Student: What surface of the target does this antibody cover?

Tutor: It covers a mixed patch on the guanine nucleotide exchange factor MSS4 homolog from Gamasina. The patch is mostly loops, with some helix and strand, and combines exposed hydrophobic side chains with polar and charged ones. Every structure and outcome here is computed, and none has been checked by experiment.

Student: Here are the sequences, numbered straight along each chain with no antibody scheme.

Target: MSTEIVRDGKNKFQIQCPHCSSRILCEQTGAYLKQEMQVPKPDCVEETFETLEEFWKVESLMTFENIGMTKPSPSGVRYLTCCDCERGPLGIFDSPNDTAFVAIARVKNEPDSK

Starting antibody Fv: VH: EVQLVESGGGLVKPGGSLKLSCTASGFMFSHLMLSWVRQTPEKRLEWVAFIKGGDPYPYYPDTVKGRFTISRDNAENTLYLQMSSLKSEDTAIYYCARVTIFGLPYWGLGTTLTVSS VL: DIQMTQSPSSLSASLGGRVTITCKASQDNYYGRAWYQHKPGKGPRLLIHYTGRLQPGIPSRFSGSGSGRDYSFSISNLEPEDVATYYCLQSYDYYSFGAGTKLELK

Computed backbone of the complex, before any changes:
Amino acid sequence: MSTEIVRDGKNKFQIQCPHCSSRILCEQTGAYLKQEMQVPKPDCVEETFETLEEFWKVESLMTFENIGMTKPSPSGVRYLTCCDCERGPLGIFDSPNDTAFVAIARVKNEPDSK
Amino acid sequence: EVQLVESGGGLVKPGGSLKLSCTASGFMFSHLMLSWVRQTPEKRLEWVAFIKGGDPYPYYPDTVKGRFTISRDNAENTLYLQMSSLKSEDTAIYYCARVTIFGLPYWGLGTTLTVSS
Amino acid sequence: DIQMTQSPSSLSASLGGRVTITCKASQDNYYGRAWYQHKPGKGPRLLIHYTGRLQPGIPSRFSGSGSGRDYSFSISNLEPEDVATYYCLQSYDYYSFGAGTKLELK
Repeated sequence: MSTEIVRDGKNKFQIQCPHCSSRILCEQTGAYLKQEMQVPKPDCVEETFETLEEFWKVESLMTFENIGMTKPSPSGVRYLTCCDCERGPLGIFDSPNDTAFVAIARVKNEPDSK
Repeated sequence: EVQLVESGGGLVKPGGSLKLSCTASGFMFSHLMLSWVRQTPEKRLEWVAFIKGGDPYPYYPDTVKGRFTISRDNAENTLYLQMSSLKSEDTAIYYCARVTIFGLPYWGLGTTLTVSS
Repeated sequence: DIQMTQSPSSLSASLGGRVTITCKASQDNYYGRAWYQHKPGKGPRLLIHYTGRLQPGIPSRFSGSGSGRDYSFSISNLEPEDVATYYCLQSYDYYSFGAGTKLELK
């Protein structure tokens, strides 16, 4: 499972938006992290959350090829989006630590079969 | 090492046309947001075109809309700026740049366009 | 369109000194501020993104801070290689640069 998409603790393949295939990360730029985090459910009018467990941790925003963010919530939390199609949430931005967490369940982690 | 190299600048009369090129090495342009930014003789920096990575739809400020066309050729790892109906205020150093929503981390050395009678 | 007011337009300061440049936007923007160094014959160099995050290889004597509409950039322990023009950038609503600040050493 994770070994199919992880090499040397990092993403084995480029990471792409699941909606428009825009490249989010080049290969070997995100650190694999298994940690439970609350992420908003996609396409919900009311803010509802689900627990996701696997992420690509990115410690510099300049590492991203194409990434966007929501406006800060009243609590200051920001969520990641695709910059090209503006869909998401694809993950979380942890403002206190200046760290982004791309949810593995919310992105393409390997190339399409061909 | 990342490098961006612009070319195609020169001297053009008002109303003329010119096409700029920018070739990258050390990374691939495909799927990246890219831009042309110019520095005027007054030392102001102004974006003049940008193109998203996944959506090829180009964006322009009103000052150049209808006169400039940004495009890319991913096979050649090259970004272009086709300029027409050139005016004296288009005189500038033109840079190509890799773009993110948080800033422009990579810039070329620039190529100079002079529009003069 | 976001208007950017960068102050001052020029500075003259001594080696080892400290300078501060300000950048005000006409409206709130949410992607922070980037700061660039530009020397003749070279492309602009990104120093700081997202308000205060230094780019790799940029010395810690460069710093940035601010929020909302008001951002500042400082250089401490000024060195001869710091002679340049400095620009702020907002990237929330397309891209707007400040007018620049020319730094000279006495």

I'll call antibody residues heavy or light, and the rest belong to the target. What happens with heavy D55->T, in CDR-H2, where the aspartate only grazes target D84?

Tutor: It ranks higher and becomes the working design. The threonine also just grazes D84, so the benefit may come from removing a negative charge beside another. Elsewhere, light Y31 gains a hydrogen bond to the M69 backbone, and light L46 leaves M62.

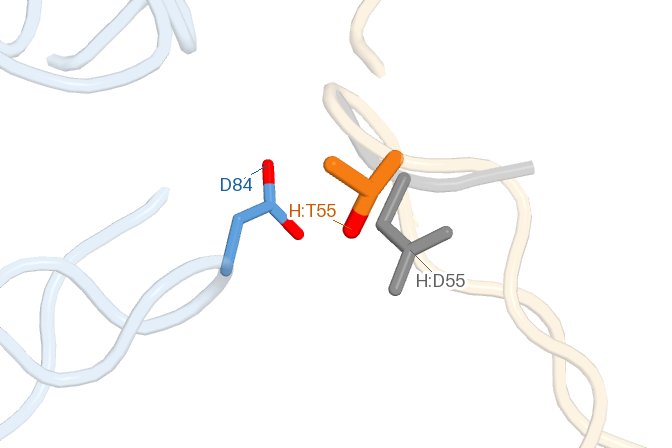
Heavy D55->T beside target D84, with the old side chain gray, the new one orange and target residues blue. Dashes in these pictures mark polar contacts in a single prediction; the discussion ignores those that don't recur across predictions.

Student: What about heavy G103->N with light Y92->R? The originals lightly brush M62 and K71, respectively.

Tutor: The calculation strongly disfavors the pair, so it is dropped. The antibody has no reliable placement, leaving no contacts to show which swap is responsible.

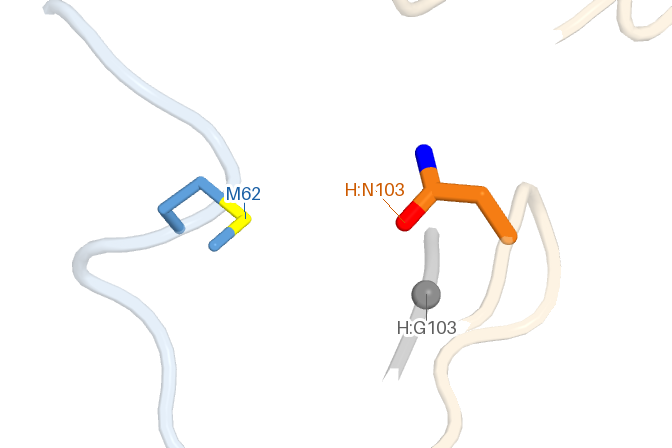
Heavy G103->N near target M62.

Student: Light R53, in CDR-L2, lies against D98 and forms a salt bridge with it. How does light R53->P fare?

Tutor: It comes out far behind, and the arginine stays. No dependable pose emerges. Proline removes the charge pair but also restricts the backbone, which may distort this loop.

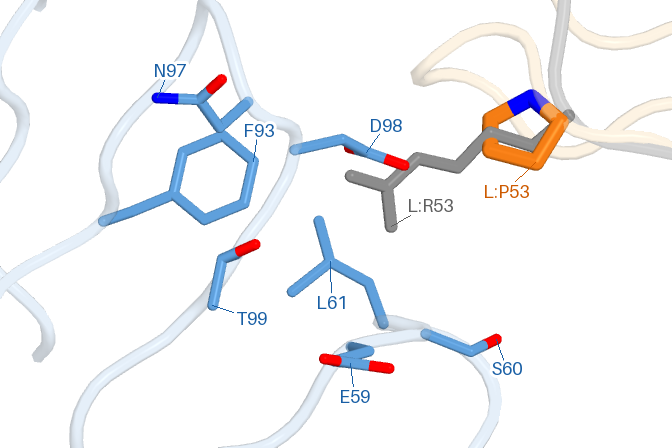
Light R53->P with target residues including L61, F93 and D98.

Student: Heavy G54 hydrogen-bonds to D84 through its backbone. What does heavy G54->K do?

Tutor: It is expected to help, and joins the working design. Lysine keeps that bond and rests against S21 and S22. Heavy T55 now hydrogen-bonds to D84, and heavy H31 to the R23 backbone. The long side chain probably steadies CDR-H2 by reaching a target loop that glycine cannot.

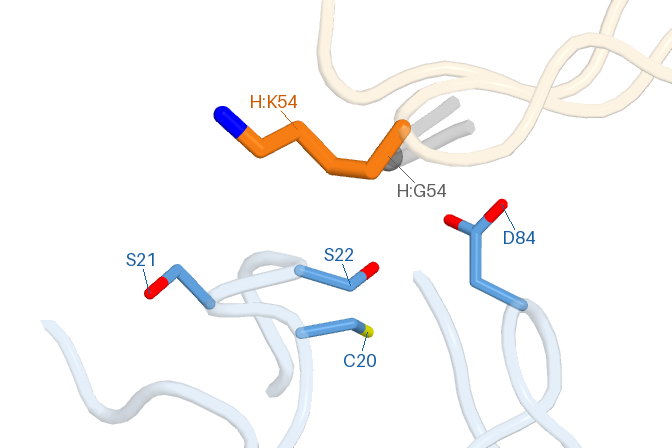
Heavy G54->K with target C20, S21, S22 and D84.

Student: The next trial combines heavy G53->R, heavy F102->P and light Y31->L. The glycine's backbone bonds to D84, the phenylalanine sits on L61 and M69, and the tyrosine bonds to the M69 backbone.

Tutor: By the model, this variant is much less likely to bind, and it is set aside. It cannot be placed with confidence. Three contacting loops change together, so no single swap can be blamed.

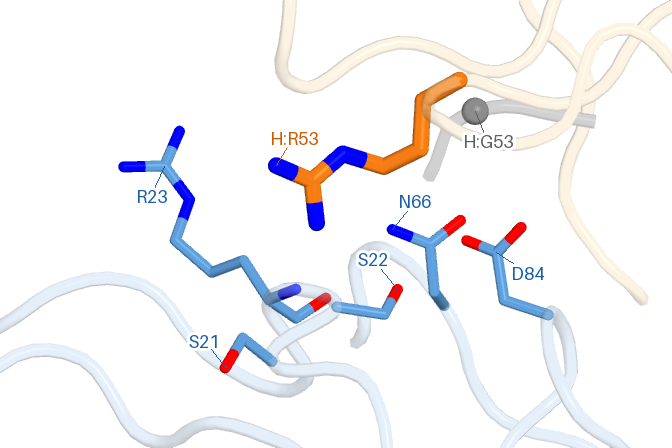
Heavy G53->R, laid onto the earlier design's pose, with target S21, S22, R23, N66 and D84.

Student: And heavy H31->Y, in CDR-H1? The histidine touches S22 and R23 and bonds to the R23 backbone, while its own backbone bonds to N66.

Tutor: That ranks lower, so histidine remains. Tyrosine preserves the packing and the N66 bond, and light Y31 picks up R78. The bond to the R23 backbone disappears, which plausibly accounts for the cost.

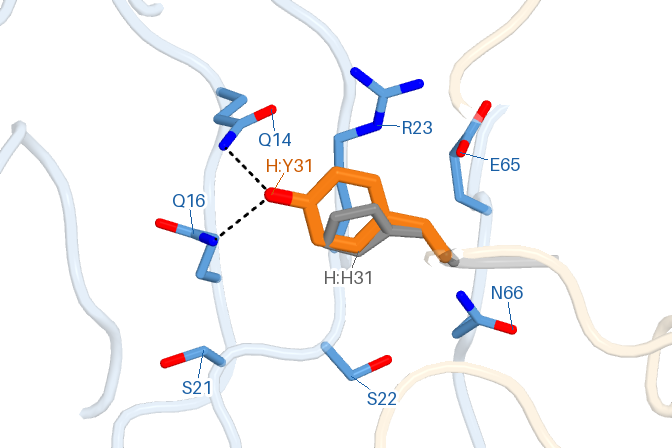
Heavy H31->Y with target residues including S22, R23 and N66.

Student: Suppose heavy G53->P, heavy F102->V and light G32->D come together. Heavy G53 still bonds to D84 and heavy F102 covers L61 and M69, while light G32 has no steady contact.

Tutor: The combination comes out ahead, and all three enter the working design. Proline rests on D84, valine meets L61 and M62, and aspartate forms a salt bridge with R78. Heavy I101 spreads onto L61 and M69, and heavy R98 pairs with E65. Light Y30 loses its K71 and R78 contacts, and heavy H31 its bond to the R23 backbone. The smaller valine may let its neighbor settle into the hydrophobic patch, though the credit cannot be divided.

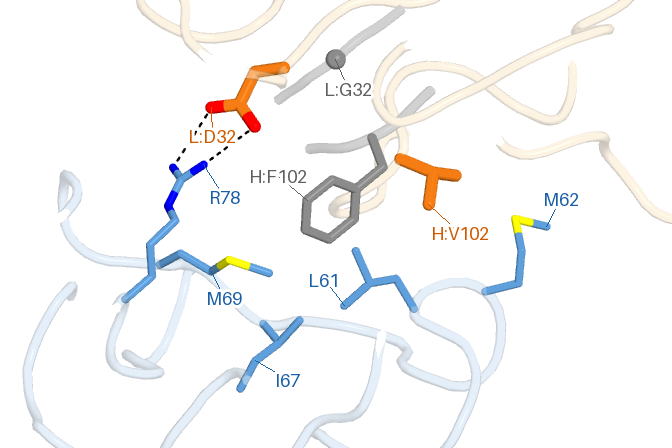
Heavy F102->V and light G32->D with target L61, M62, I67, M69 and R78.

Student: Heavy L32 has no steady target contact at this point. What about heavy L32->H?

Tutor: It is expected to hurt badly and is not kept. Histidine lies against E65 and hydrogen-bonds to its side chain and backbone, but heavy R98 loses its salt bridge there. The new bonds may displace a more valuable interaction, or leucine may be supporting the loop's shape.

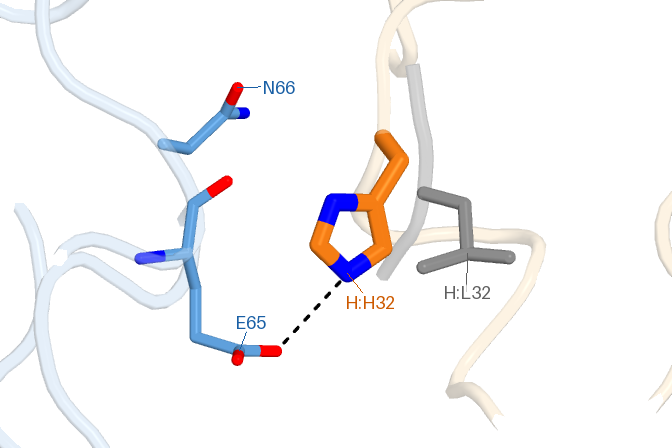
Heavy L32->H beside target E65 and N66.

Student: Now take heavy H31->K, heavy I101->V and light R53->K. The histidine bonds to R23 and N66, the isoleucine covers L61, I67, G68 and M69, and the arginine pairs with D98.

Tutor: Together they rank far lower, leaving the working design unchanged. Heavy K31 loses the hydrogen bond to R23 and puts a positive charge beside it. Heavy V101 no longer reaches G68, and light K53 trades the salt bridge for a bond to the P96 backbone. Any of these could contribute.

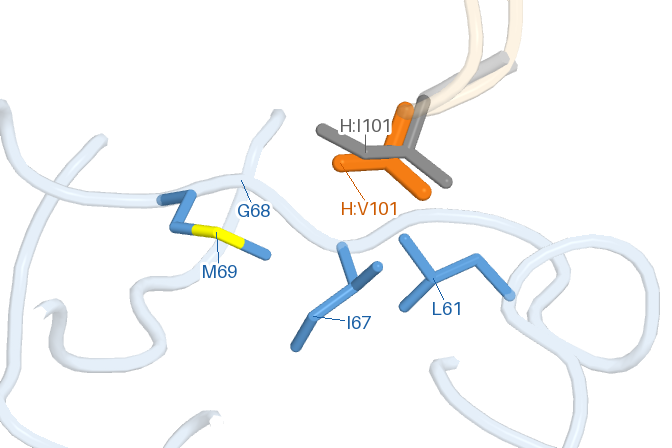
Heavy I101->V with target L61, I67, G68 and M69.

Student: How about heavy T55->G with light Y50->H? The threonine hydrogen-bonds to both the side chain and backbone of D84. The tyrosine leans on F93 and bonds to S95.

Tutor: The pair falls far behind in the prediction, and neither is retained. Glycine keeps only a bond from its backbone to D84, and histidine merely skims L61. Both chains give up contacts, so either loss might matter.

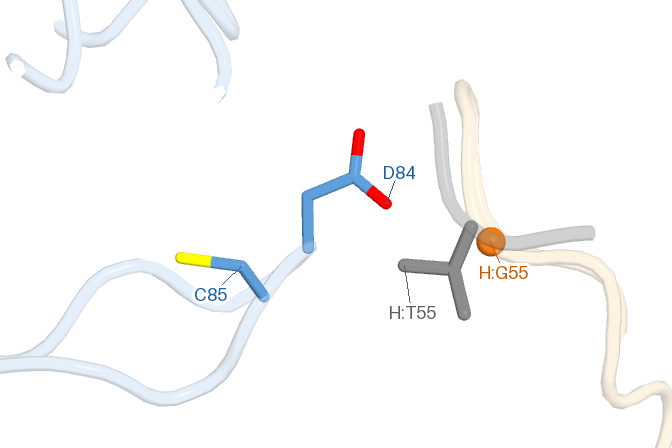
Heavy T55->G beside target D84 and C85.

Student: What does heavy H31->Y do in the current working design? The histidine now touches and hydrogen-bonds to R23, with its backbone still bonded to N66.

Tutor: It ranks about level, so histidine stays. Tyrosine keeps the R23 packing and the N66 bond, and exchanges the R23 hydrogen bond for one to Q14. That replacement, absent in the earlier trial, may explain why the same swap now costs little.

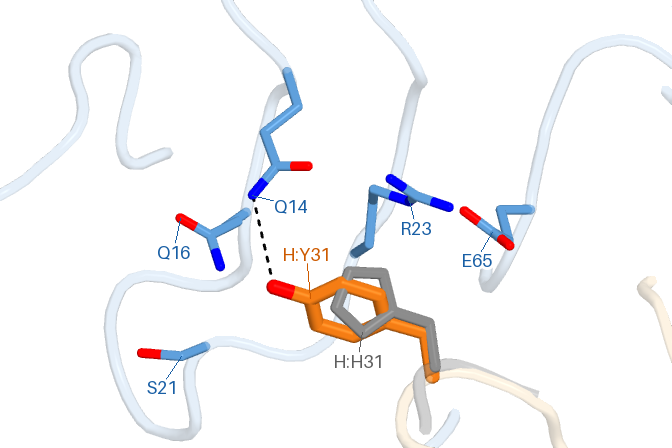
Heavy H31->Y with target Q14, Q16, S21, R23 and E65.

Student: Next come heavy I101->Q, light R53->T and light Y92->F. The isoleucine sits on the hydrophobic patch, the arginine pairs with D98, and the tyrosine rests on K71.

Tutor: This set is heavily disfavored and is discarded. The model finds no trustworthy arrangement, so contacts cannot explain the result.

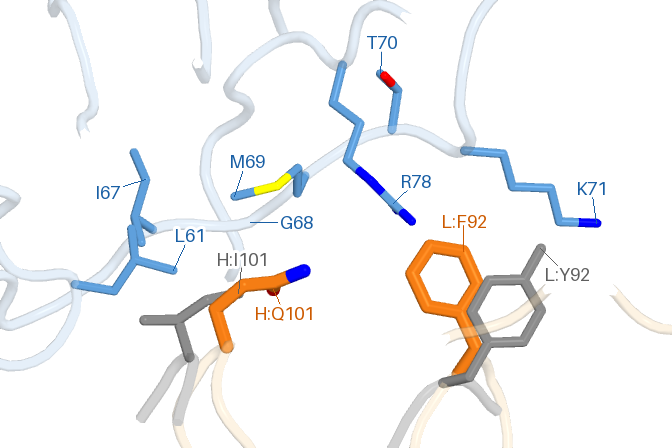
Heavy I101->Q and light Y92->F with target residues including L61, I67, M69 and K71.

Student: What if light R53->E alone reverses the charge facing D98?

Tutor: The prediction hardly moves, and the working design keeps arginine. Glutamate sits near the like charge of D98 but hydrogen-bonds to S60, while light Y50 gains contact with D98. These may compensate. The salt bridge therefore looks replaceable, which suggests that proline's earlier cost involves more than charge.

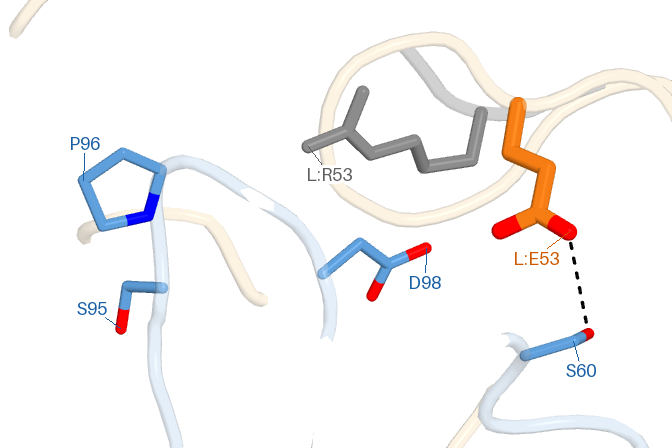
Light R53->E with target S60, S95, P96 and D98.

Student: And heavy I101->Q by itself, at the CDR-H3 position covering L61, I67, G68 and M69?

Tutor: It ranks far lower, so isoleucine stays. Glutamine still touches I67 and M69 but loses L61 and G68. A polar amide probably suits this greasy surface poorly, and here the cost can be traced to one swap.

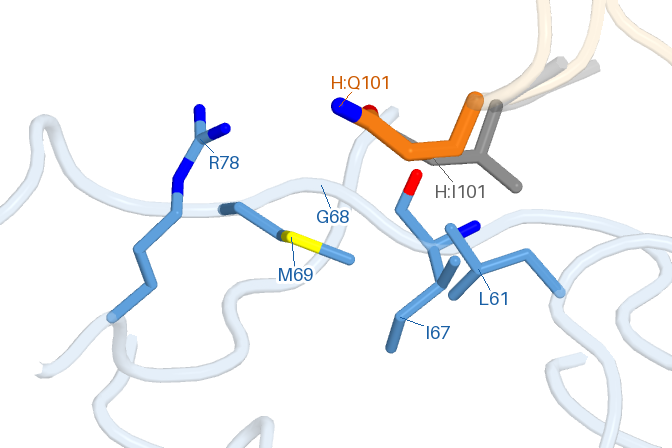
Heavy I101->Q with target L61, I67, G68, M69 and R78.

Student: Consider heavy K54->F with light Y50->W. The lysine lies along C20, S22 and D84, and the tyrosine meets F93 and bonds to S95.

Tutor: The pair is less likely to bind, by the model, and is left out. Phenylalanine adds S21, while tryptophan adds L61 and M69 but drops the S95 bond. Extra packing may not repay the loss of that bond or of a positive charge near D84.

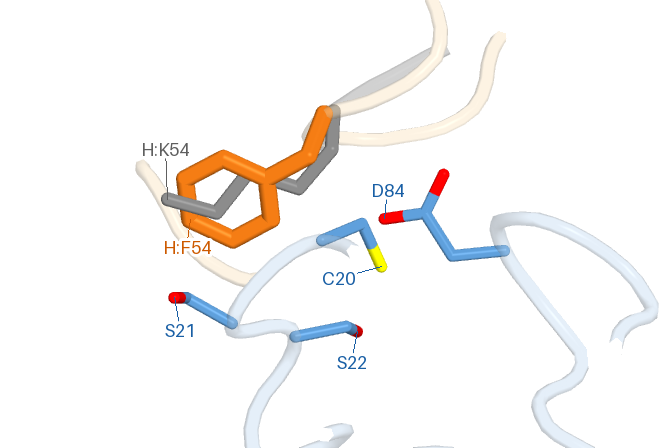
Heavy K54->F with target C20, S21, S22 and D84.

Student: What of heavy I101->A with light Y92->D, changing the residues on the hydrophobic patch and on K71?

Tutor: They come out behind and are not carried forward. Alanine reaches only L61, and aspartate scarcely meets K71 despite its opposite charge. Heavy R98 also loses its salt bridge with E65. Reduced packing is a likely cause.

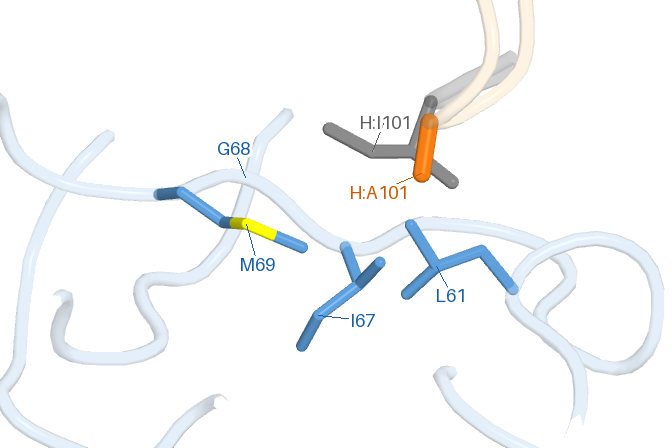
Heavy I101->A with target L61, I67, G68 and M69.

Student: How do heavy M28->E and light D32->P fare? The methionine only brushes R23, and the aspartate has a salt bridge with R78.

Tutor: The calculation favors them, and both join the working design. Heavy E28 forms a salt bridge with R23. Light P32 hardly contacts R78, but light Y30 regains its backbone bond there, light Y50 reaches M69, and heavy K54 reaches S21. The new charge pair may help, as may a stiffer CDR-L1, but this trial cannot separate them.

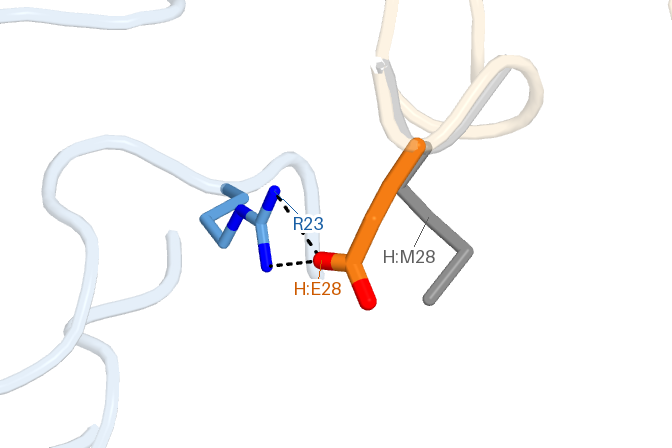
Heavy M28->E beside target R23.

Student: Which design is best overall?

Tutor: This working design, which ranks far above the start and has a confidently predicted interface. It carries heavy M28->E, G53->P, G54->K, D55->T and F102->V, plus light G32->P by way of aspartate.

Final design: VH: EVQLVESGGGLVKPGGSLKLSCTASGFEFSHLMLSWVRQTPEKRLEWVAFIKPKTPYPYYPDTVKGRFTISRDNAENTLYLQMSSLKSEDTAIYYCARVTIVGLPYWGLGTTLTVSS VL: DIQMTQSPSSLSASLGGRVTITCKASQDNYYPRAWYQHKPGKGPRLLIHYTGRLQPGIPSRFSGSGSGRDYSFSISNLEPEDVATYYCLQSYDYYSFGAGTKLELK

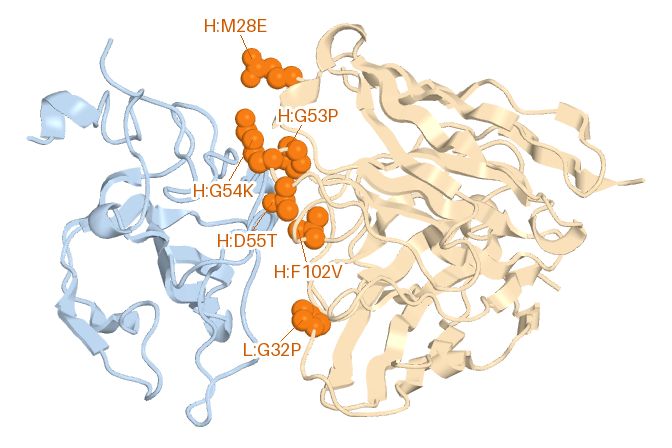
The whole final complex, with the target pale blue, the antibody pale orange and side chains that differ from the start as orange spheres.

Student: So what does this target want from a binder?

Tutor: The predictions favor hydrophobic cover for L61, M62, I67 and M69. Isoleucine at heavy 101 is the best-supported choice, with valine beside it at heavy 102. Tyrosine at light 50 extends that cover to F93 while bonding to R78 and S95.

Around D84, they favor a CDR-H2 rich in hydrogen bonds, with lysine at heavy 54 and neutral threonine at heavy 55, each supported by a single swap. Heavy K52 adds a modelled salt bridge to E86. Near R23, they favor histidine at heavy 31 and glutamate at heavy 28, although that glutamate, the valine and the prolines at heavy 53 and light 32 are supported only in combinations. Light 53 accepts either arginine or glutamate.

They disfavor glutamine at heavy 101, aspartate at heavy 55, histidine at heavy 32 and proline at light 53. Added contacts alone are not expected to improve a design, so weigh each against the interactions it displaces.